Minibinder substitutions against a YceI-like protein

The binder covers a surface built from a pair of strand segments, two helical stretches and the loops beside them, where hydrophobic side chains lie among acidic ones. This surface belongs to a lipid/polyisoprenoid-binding YceI-like domain-containing protein from Pseudomonadota, and the 88-residue minibinder meets it with its second and third helices. Nothing here is measured: all structures and outcomes are computed.

Target sequence: MIQRCHMLLAGGLLLCTQVQAVEFKQVLANESSVTFAYKQMGVPLDGKFNKFAAQLAFDPAKIAKAQARIDIDVASIDTGSTEANDEVVGKLWFNAKTYPVASFVSTGLKALGDNRYEATGKLSIKGRTQEVKAPVTFQAAGNRGAFDGSFTIKRLDYAIGEGEWTDVGTVANEIQIKFHLVVKVAPSKK

Starting binder: MSRVERKLAAYREVLERAGAPEEFKRRAMERFTKDLEATGGEDPKGTINRHFLAFLRGYYRHHGRDLDDAEALFREIIRREEAEDRRE

Each design modifies the reference, meaning the best design so far, and is compared with it. The starting binder is the first reference. Substituted residues always belong to the binder, and the partners they touch belong to the target.

Design 1. F24H+R27I+R61K alters Phe24 and Arg27 in helix 2 and Arg61 in helix 3. Phe24 rests on the target's Met41 and Val43, while the arginines hydrogen-bond to the backbones of Gly169 and Thr79, respectively. The predicted effect on binding is strongly negative. No reliable pose emerges, and the loss cannot be assigned to any one substitution.

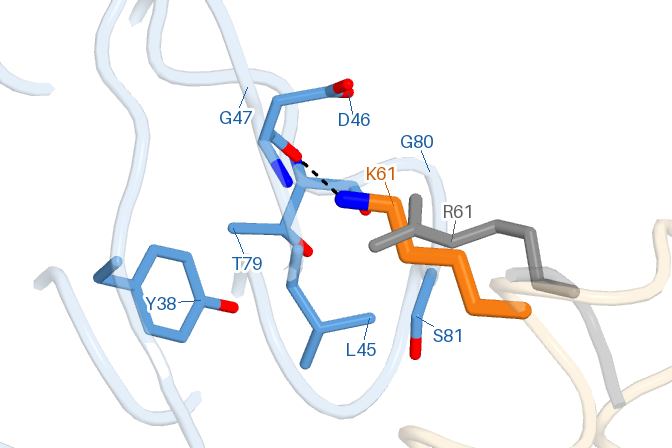
R61K near target Asp46, Thr79 and Gly80, with the old side chain gray, the new one orange and target residues blue. These views use one predicted model apiece and draw its polar contacts as dashes; some don't hold up in repeat predictions, and the text doesn't count them.

Design 2. F55V replaces a helix 3 ring lying against Gln40, Met41, Trp165 and Thr170. The modelled interface is far worse than that of the reference. The binder cannot be placed with confidence, probably because valine is too short to span these residues.

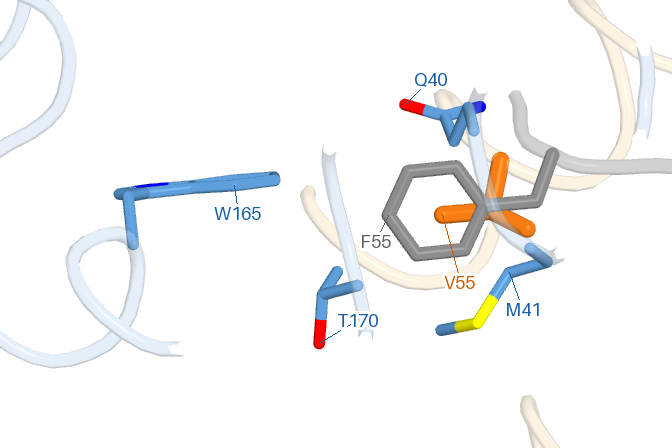
F55V with target Gln40, Met41, Trp165 and Thr170.

Design 3. A54M lengthens a helix 3 residue that only grazes Gln40. The predicted outcome is a gain of affinity. Met54 reaches Glu83, Ala84, Glu87 and Trp165, so its flexible, nonpolar chain probably fills space that alanine leaves empty. This design becomes the reference.

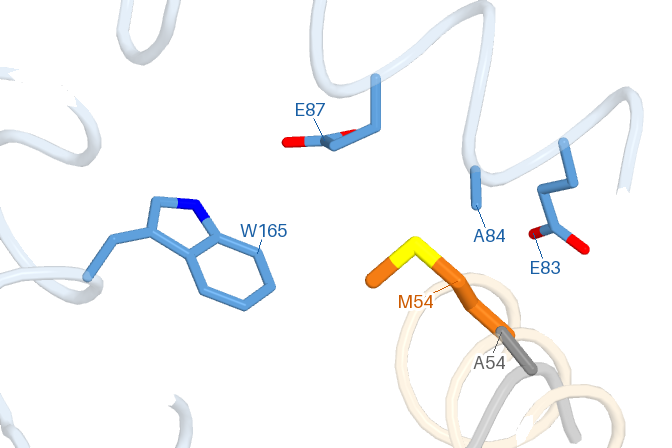
A54M with target Glu83, Ala84, Glu87 and Trp165.

Design 4. R27A shortens the arginine that lies along Met41 and Gly42 and bonds to the Gly169 backbone. With it, the binder is expected to bind less tightly. Ala27 keeps only the Met41 contact. Binder Ala28 also settles against Met41, but apparently cannot make up for the missing reach and hydrogen bond.

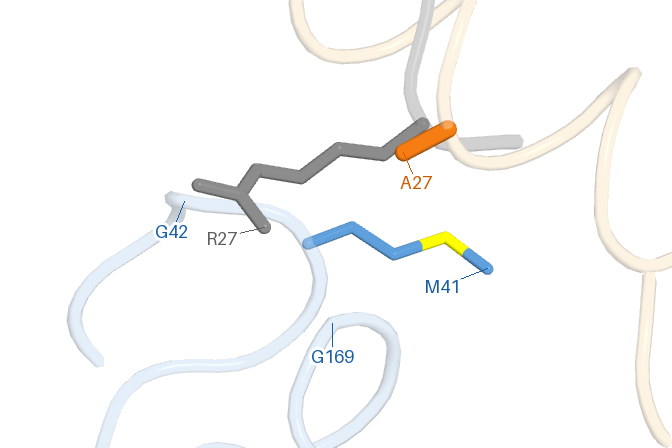
R27A with target Met41, Gly42 and Gly169.

Design 5. G58S adds a side chain where helix 3 skims Gln40, Val43 and Leu45. The computed effect on binding is negative. Ser58 hydrogen-bonds to Gln40 and touches Leu45, gains that do not explain the result. Glycine may simply let the helix sit closer.

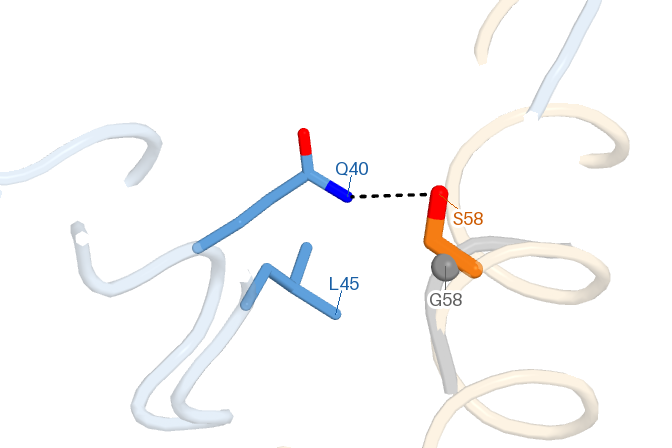
G58S with target Gln40 and Leu45.

Design 6. R27V+F32M+R50M changes Arg27, with its bond to Gly169; Phe32 in helix 2, which brushes Met41; and Arg50 in helix 3, which touches Glu83 and forms a salt bridge with Glu87. The interface is predicted to be much poorer than the reference's. No dependable pose is found, plausibly because neither arginine's replacement can supply its polar bonds.

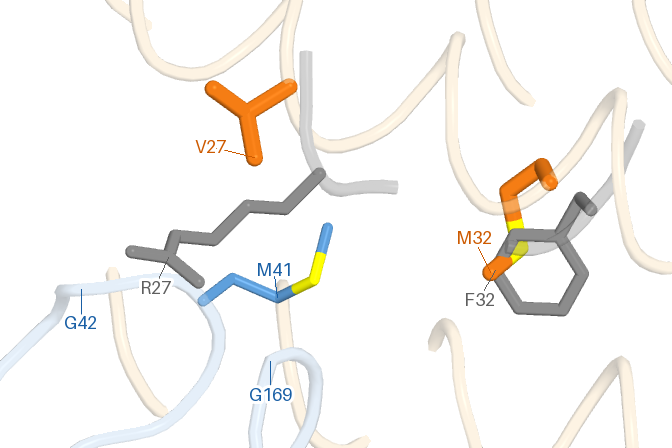
R27V+F32M with target Met41, Gly42 and Gly169.

Design 7. F32Y+K34A+G58Q alters three light contacts: Phe32 with Met41, Lys34 in helix 2 with Asp167, and Gly58 with Gln40, Val43 and Leu45. The predicted outcome is a large loss of affinity. Tyr32 stays marginal and Ala34 has no lasting partner. Gln58 hydrogen-bonds to Tyr38 and Gln40 and meets Leu45 and Ala84. Contacts also shift elsewhere, hinting that bulk at position 58 displaces the binder.

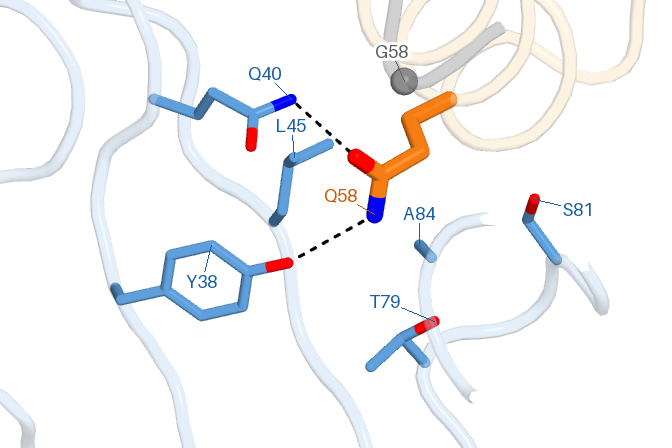
G58Q with target Tyr38, Gln40, Leu45 and Ala84.

Design 8. M54R+F55I+R57K changes three helix 3 residues: Met54 and Phe55, whose partners both include Trp165, and Arg57, which pairs with Glu83. The binder is expected to bind far less tightly. Its placement is uncertain. A charge in methionine's niche and the loss of the Phe55 ring are both plausible causes.

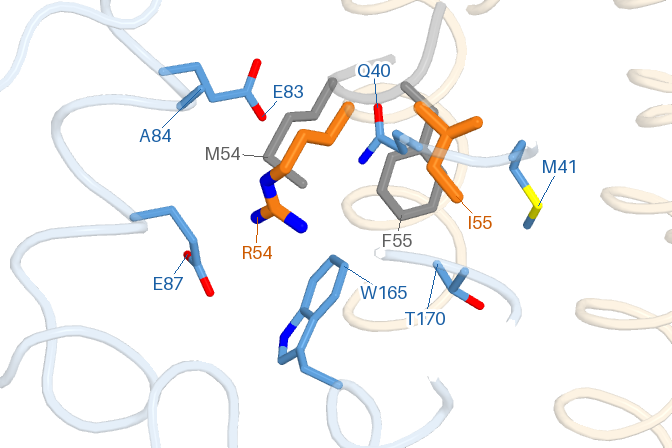
M54R+F55I with target Met41, Glu83, Glu87 and Trp165.

Design 9. A28Y+K34R+L53M replaces Ala28 and Lys34 in helix 2 and Leu53 in helix 3, which scarcely reach Met41, Asp167 and Glu83, respectively. The predicted effect on binding is negative. All three engage their partners more fully, Arg34 through a salt bridge, but binder Phe24 loses Met41 and binder Arg27 loses its Gly169 bond. The tyrosine may crowd these neighbours.

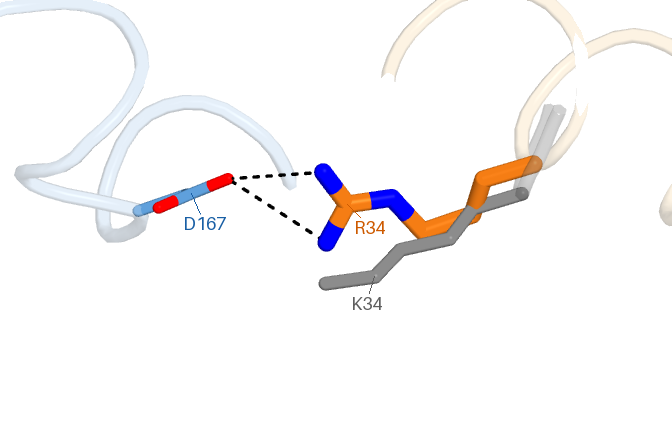
K34R with target Asp167.

Design 10. F24A+R27V+A28K changes three helix 2 residues around Met41, two pressed against it and Ala28 at its edge. The computed interface is far worse than that of the reference. No trustworthy pose results. Removing the ring and the arginine probably strips away much of the cover over Met41.

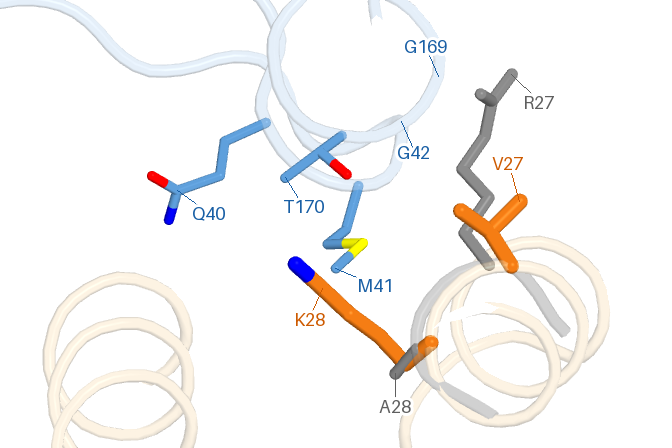
R27V+A28K laid onto the reference's pose, with target Met41, Gly42 and Gly169.

Design 11. F24Y+R31T+G58M alters Phe24 on Met41 and Val43, Gly58 near Leu45, and Arg31 in helix 2, which touches Met41, pairs with Glu164 and hydrogen-bonds to Thr170. The prediction is a large drop in affinity. Tyr24 keeps both partners, Thr31 keeps Met41 and Thr170 but lacks the salt bridge, and Met58 meets Leu45 and Ala84. Crowding at position 58 and an unpaired Glu164 may both contribute.

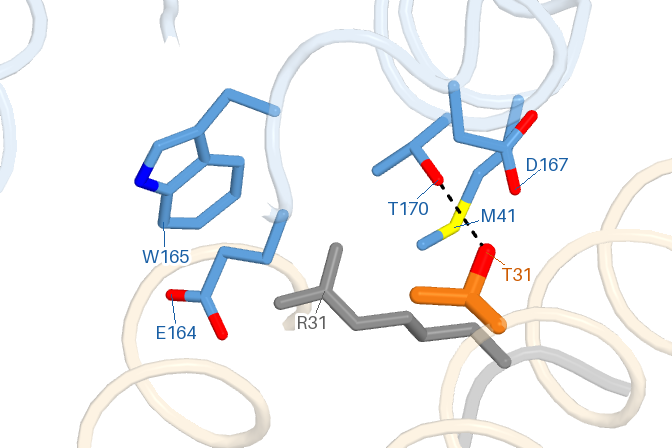
R31T with target Met41, Glu164 and Thr170.

Design 12. A28M+R31F+D35R changes Ala28 beside Met41, Arg31 with its bonds to Glu164 and Thr170, and Asp35, whose negative charge on helix 2 lies near Glu164. The binder is expected to bind more tightly. Met28 rests on Met41, Phe31 covers Met41, Trp165 and Thr170, and Arg35 forms a salt bridge with Glu164, although binder Arg50 loses its bridge to Glu87. Arg35 probably turns repulsion into attraction while freeing position 31 for hydrophobic packing, but the contributions are not separated. All three join Met54 in the new reference.

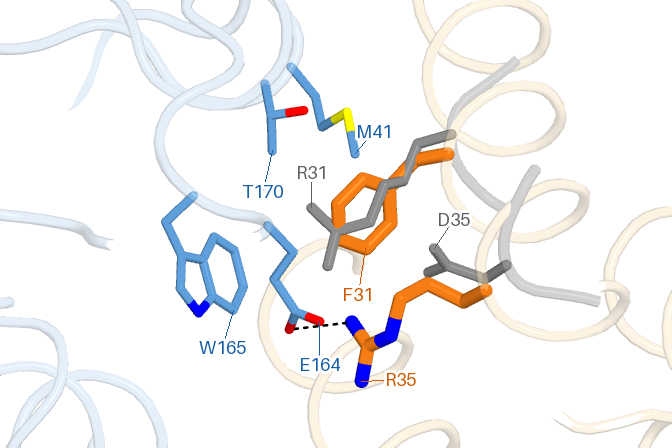
R31F+D35R with target Met41, Glu164, Trp165 and Thr170.

Design 13. M54F puts a ring in place of the methionine now touching Glu83, Ala84 and Glu87. The modelled effect on binding is negative. Phe54 contacts Gln40 and Ala84 but neither glutamate, and binder Arg57 no longer lies against Glu83. A rigid ring seems to follow this target helix less well than a flexible chain.

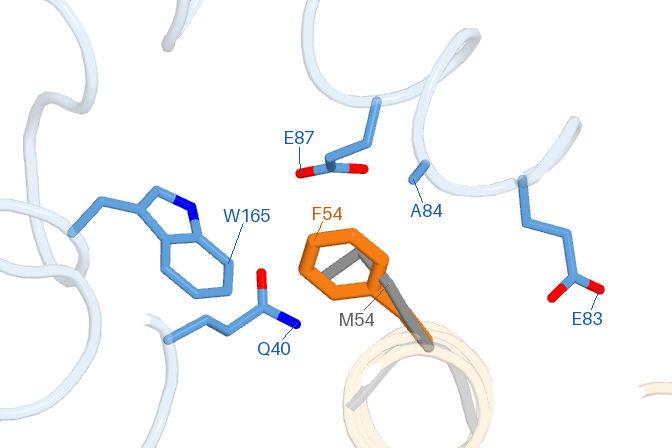
M54F with target Gln40, Glu83, Ala84 and Glu87.

Design 14. F31W+H51Y+F55Q replaces three residues touching Trp165, of which His51 in helix 3 also hydrogen-bonds to Glu87. The predicted interface falls far below that of the reference. There is no reliable pose to inspect. Polar glutamine probably cannot replace the Phe55 ring, and the two enlarged rings may not fit.

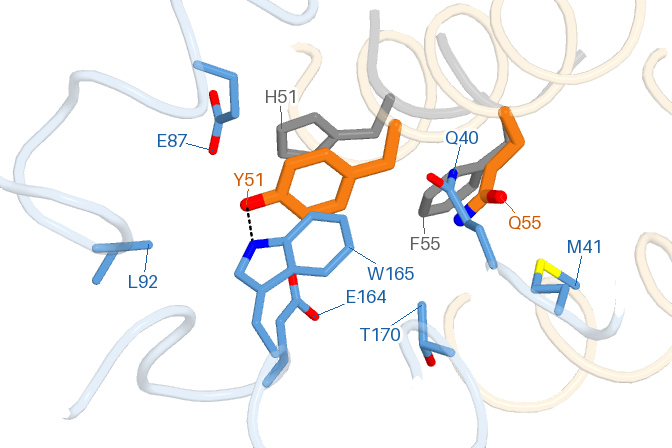
H51Y+F55Q with target Gln40, Met41, Glu87 and Trp165.

Design 15. F24H+F31M+F55V exchanges three phenylalanines pressed against Met41. The predicted outcome is a large loss of affinity. Met31 keeps its predecessor's partners, but His24 only grazes Met41 and Val43, Val55 retains just Gln40, and binder Arg27 loses its Gly169 bond. Given design 2, F55V likely accounts for much of the loss.

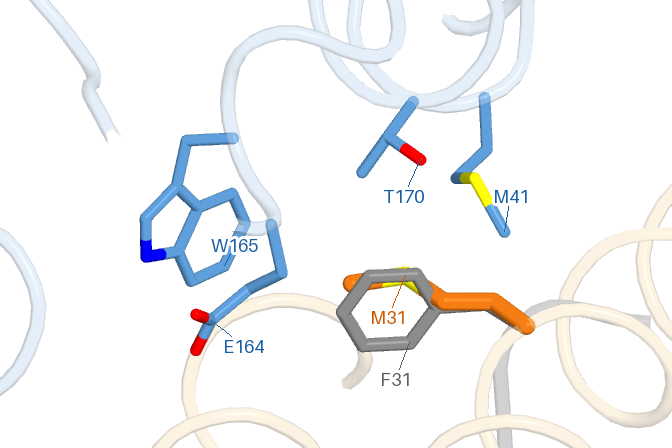
F31M with target Met41, Trp165 and Thr170.

Design 16. K7R+R27S+H62Y alters Lys7 in helix 1, which has no lasting target contact; Arg27, bonded to Gly169; and His62 in helix 3, which rests on Val43 and Pro44 and bonds to the Pro44 backbone. The binder is expected to bind less tightly. Arg7 remains unengaged, Ser27 just brushes Met41, and Tyr62 keeps only the packing. The two missing backbone bonds are a likely cause.

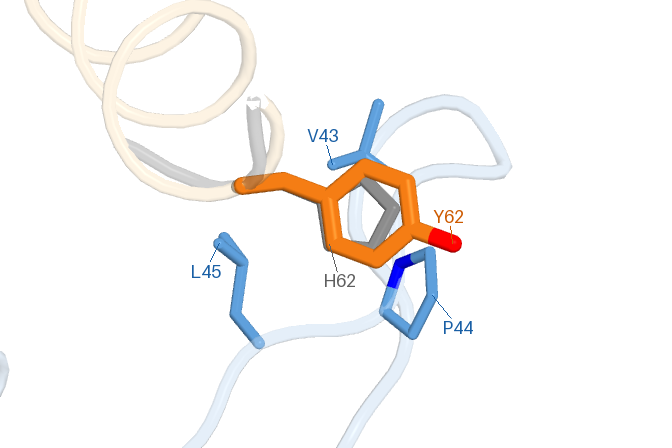
H62Y with target Val43, Pro44 and Leu45.

Design 17. P21D+H51N+R57K changes Pro21, a loop residue with no steady partner; His51, on Glu87 and Trp165; and Arg57, paired with Glu83. The predicted effect on binding is positive. Asp21 stays off the target, Asn51 keeps the Glu87 hydrogen bond and Trp165 contact, and Lys57 keeps the salt bridge and adds Ser81. Binder Leu53 settles on Glu83, while binder Arg61 loses its Thr79 bond. These small shifts do not clearly explain the gain. All three substitutions are kept.

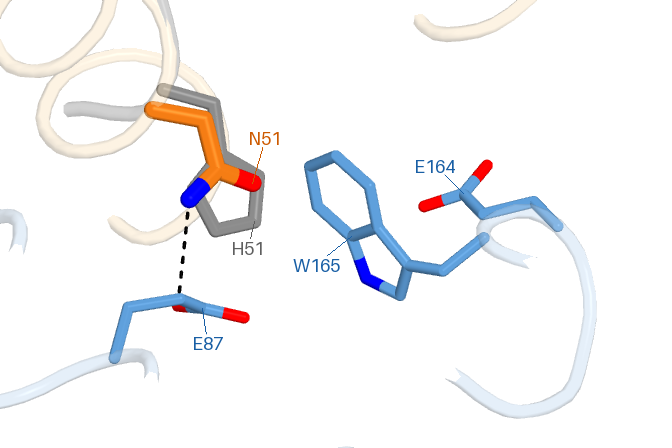
H51N with target Glu87, Glu164 and Trp165.

The best design overall is design 17, which carries P21D+A28M+R31F+D35R+H51N+A54M+R57K. It is predicted to bind far better than the starting binder, and its interface is modelled with confidence.

Final binder: MSRVERKLAAYREVLERAGADEEFKRRMMEFFTKRLEATGGEDPKGTINRNFLMFLKGYYRHHGRDLDDAEALFREIIRREEAEDRRE

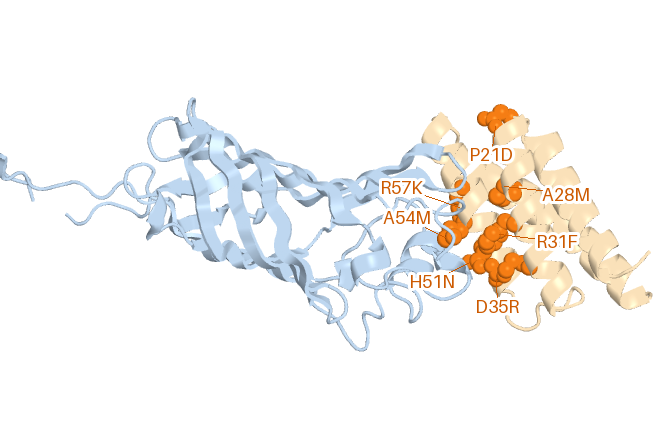
The final complex, with the target pale blue, the binder pale orange and side chains that differ from the start as orange spheres.

The predictions favor hydrophobic cover over the target's Met41 and Trp165, supplied collectively by binder Phe24, Met28, Phe31 and Phe55, of which only Phe55 is tested alone. Beside this cluster, position 54 does better with flexible methionine than with alanine or phenylalanine.

Around that core, they favor partners for the target's acids: positive Arg35 for Glu164, positive Lys57 for Glu83 and hydrogen-bonding Asn51 for Glu87, each supported only as part of a combination. They also favor side chains that hydrogen-bond to the target's backbone, namely Arg27 to Gly169 and, less certainly, His62 to Pro44.

The changes to avoid, by these predictions, are shortening Arg27, removing the ring at position 55 and probably at 24, and adding a side chain at Gly58. Extra contacts alone do not make a better design, especially when they displace existing ones.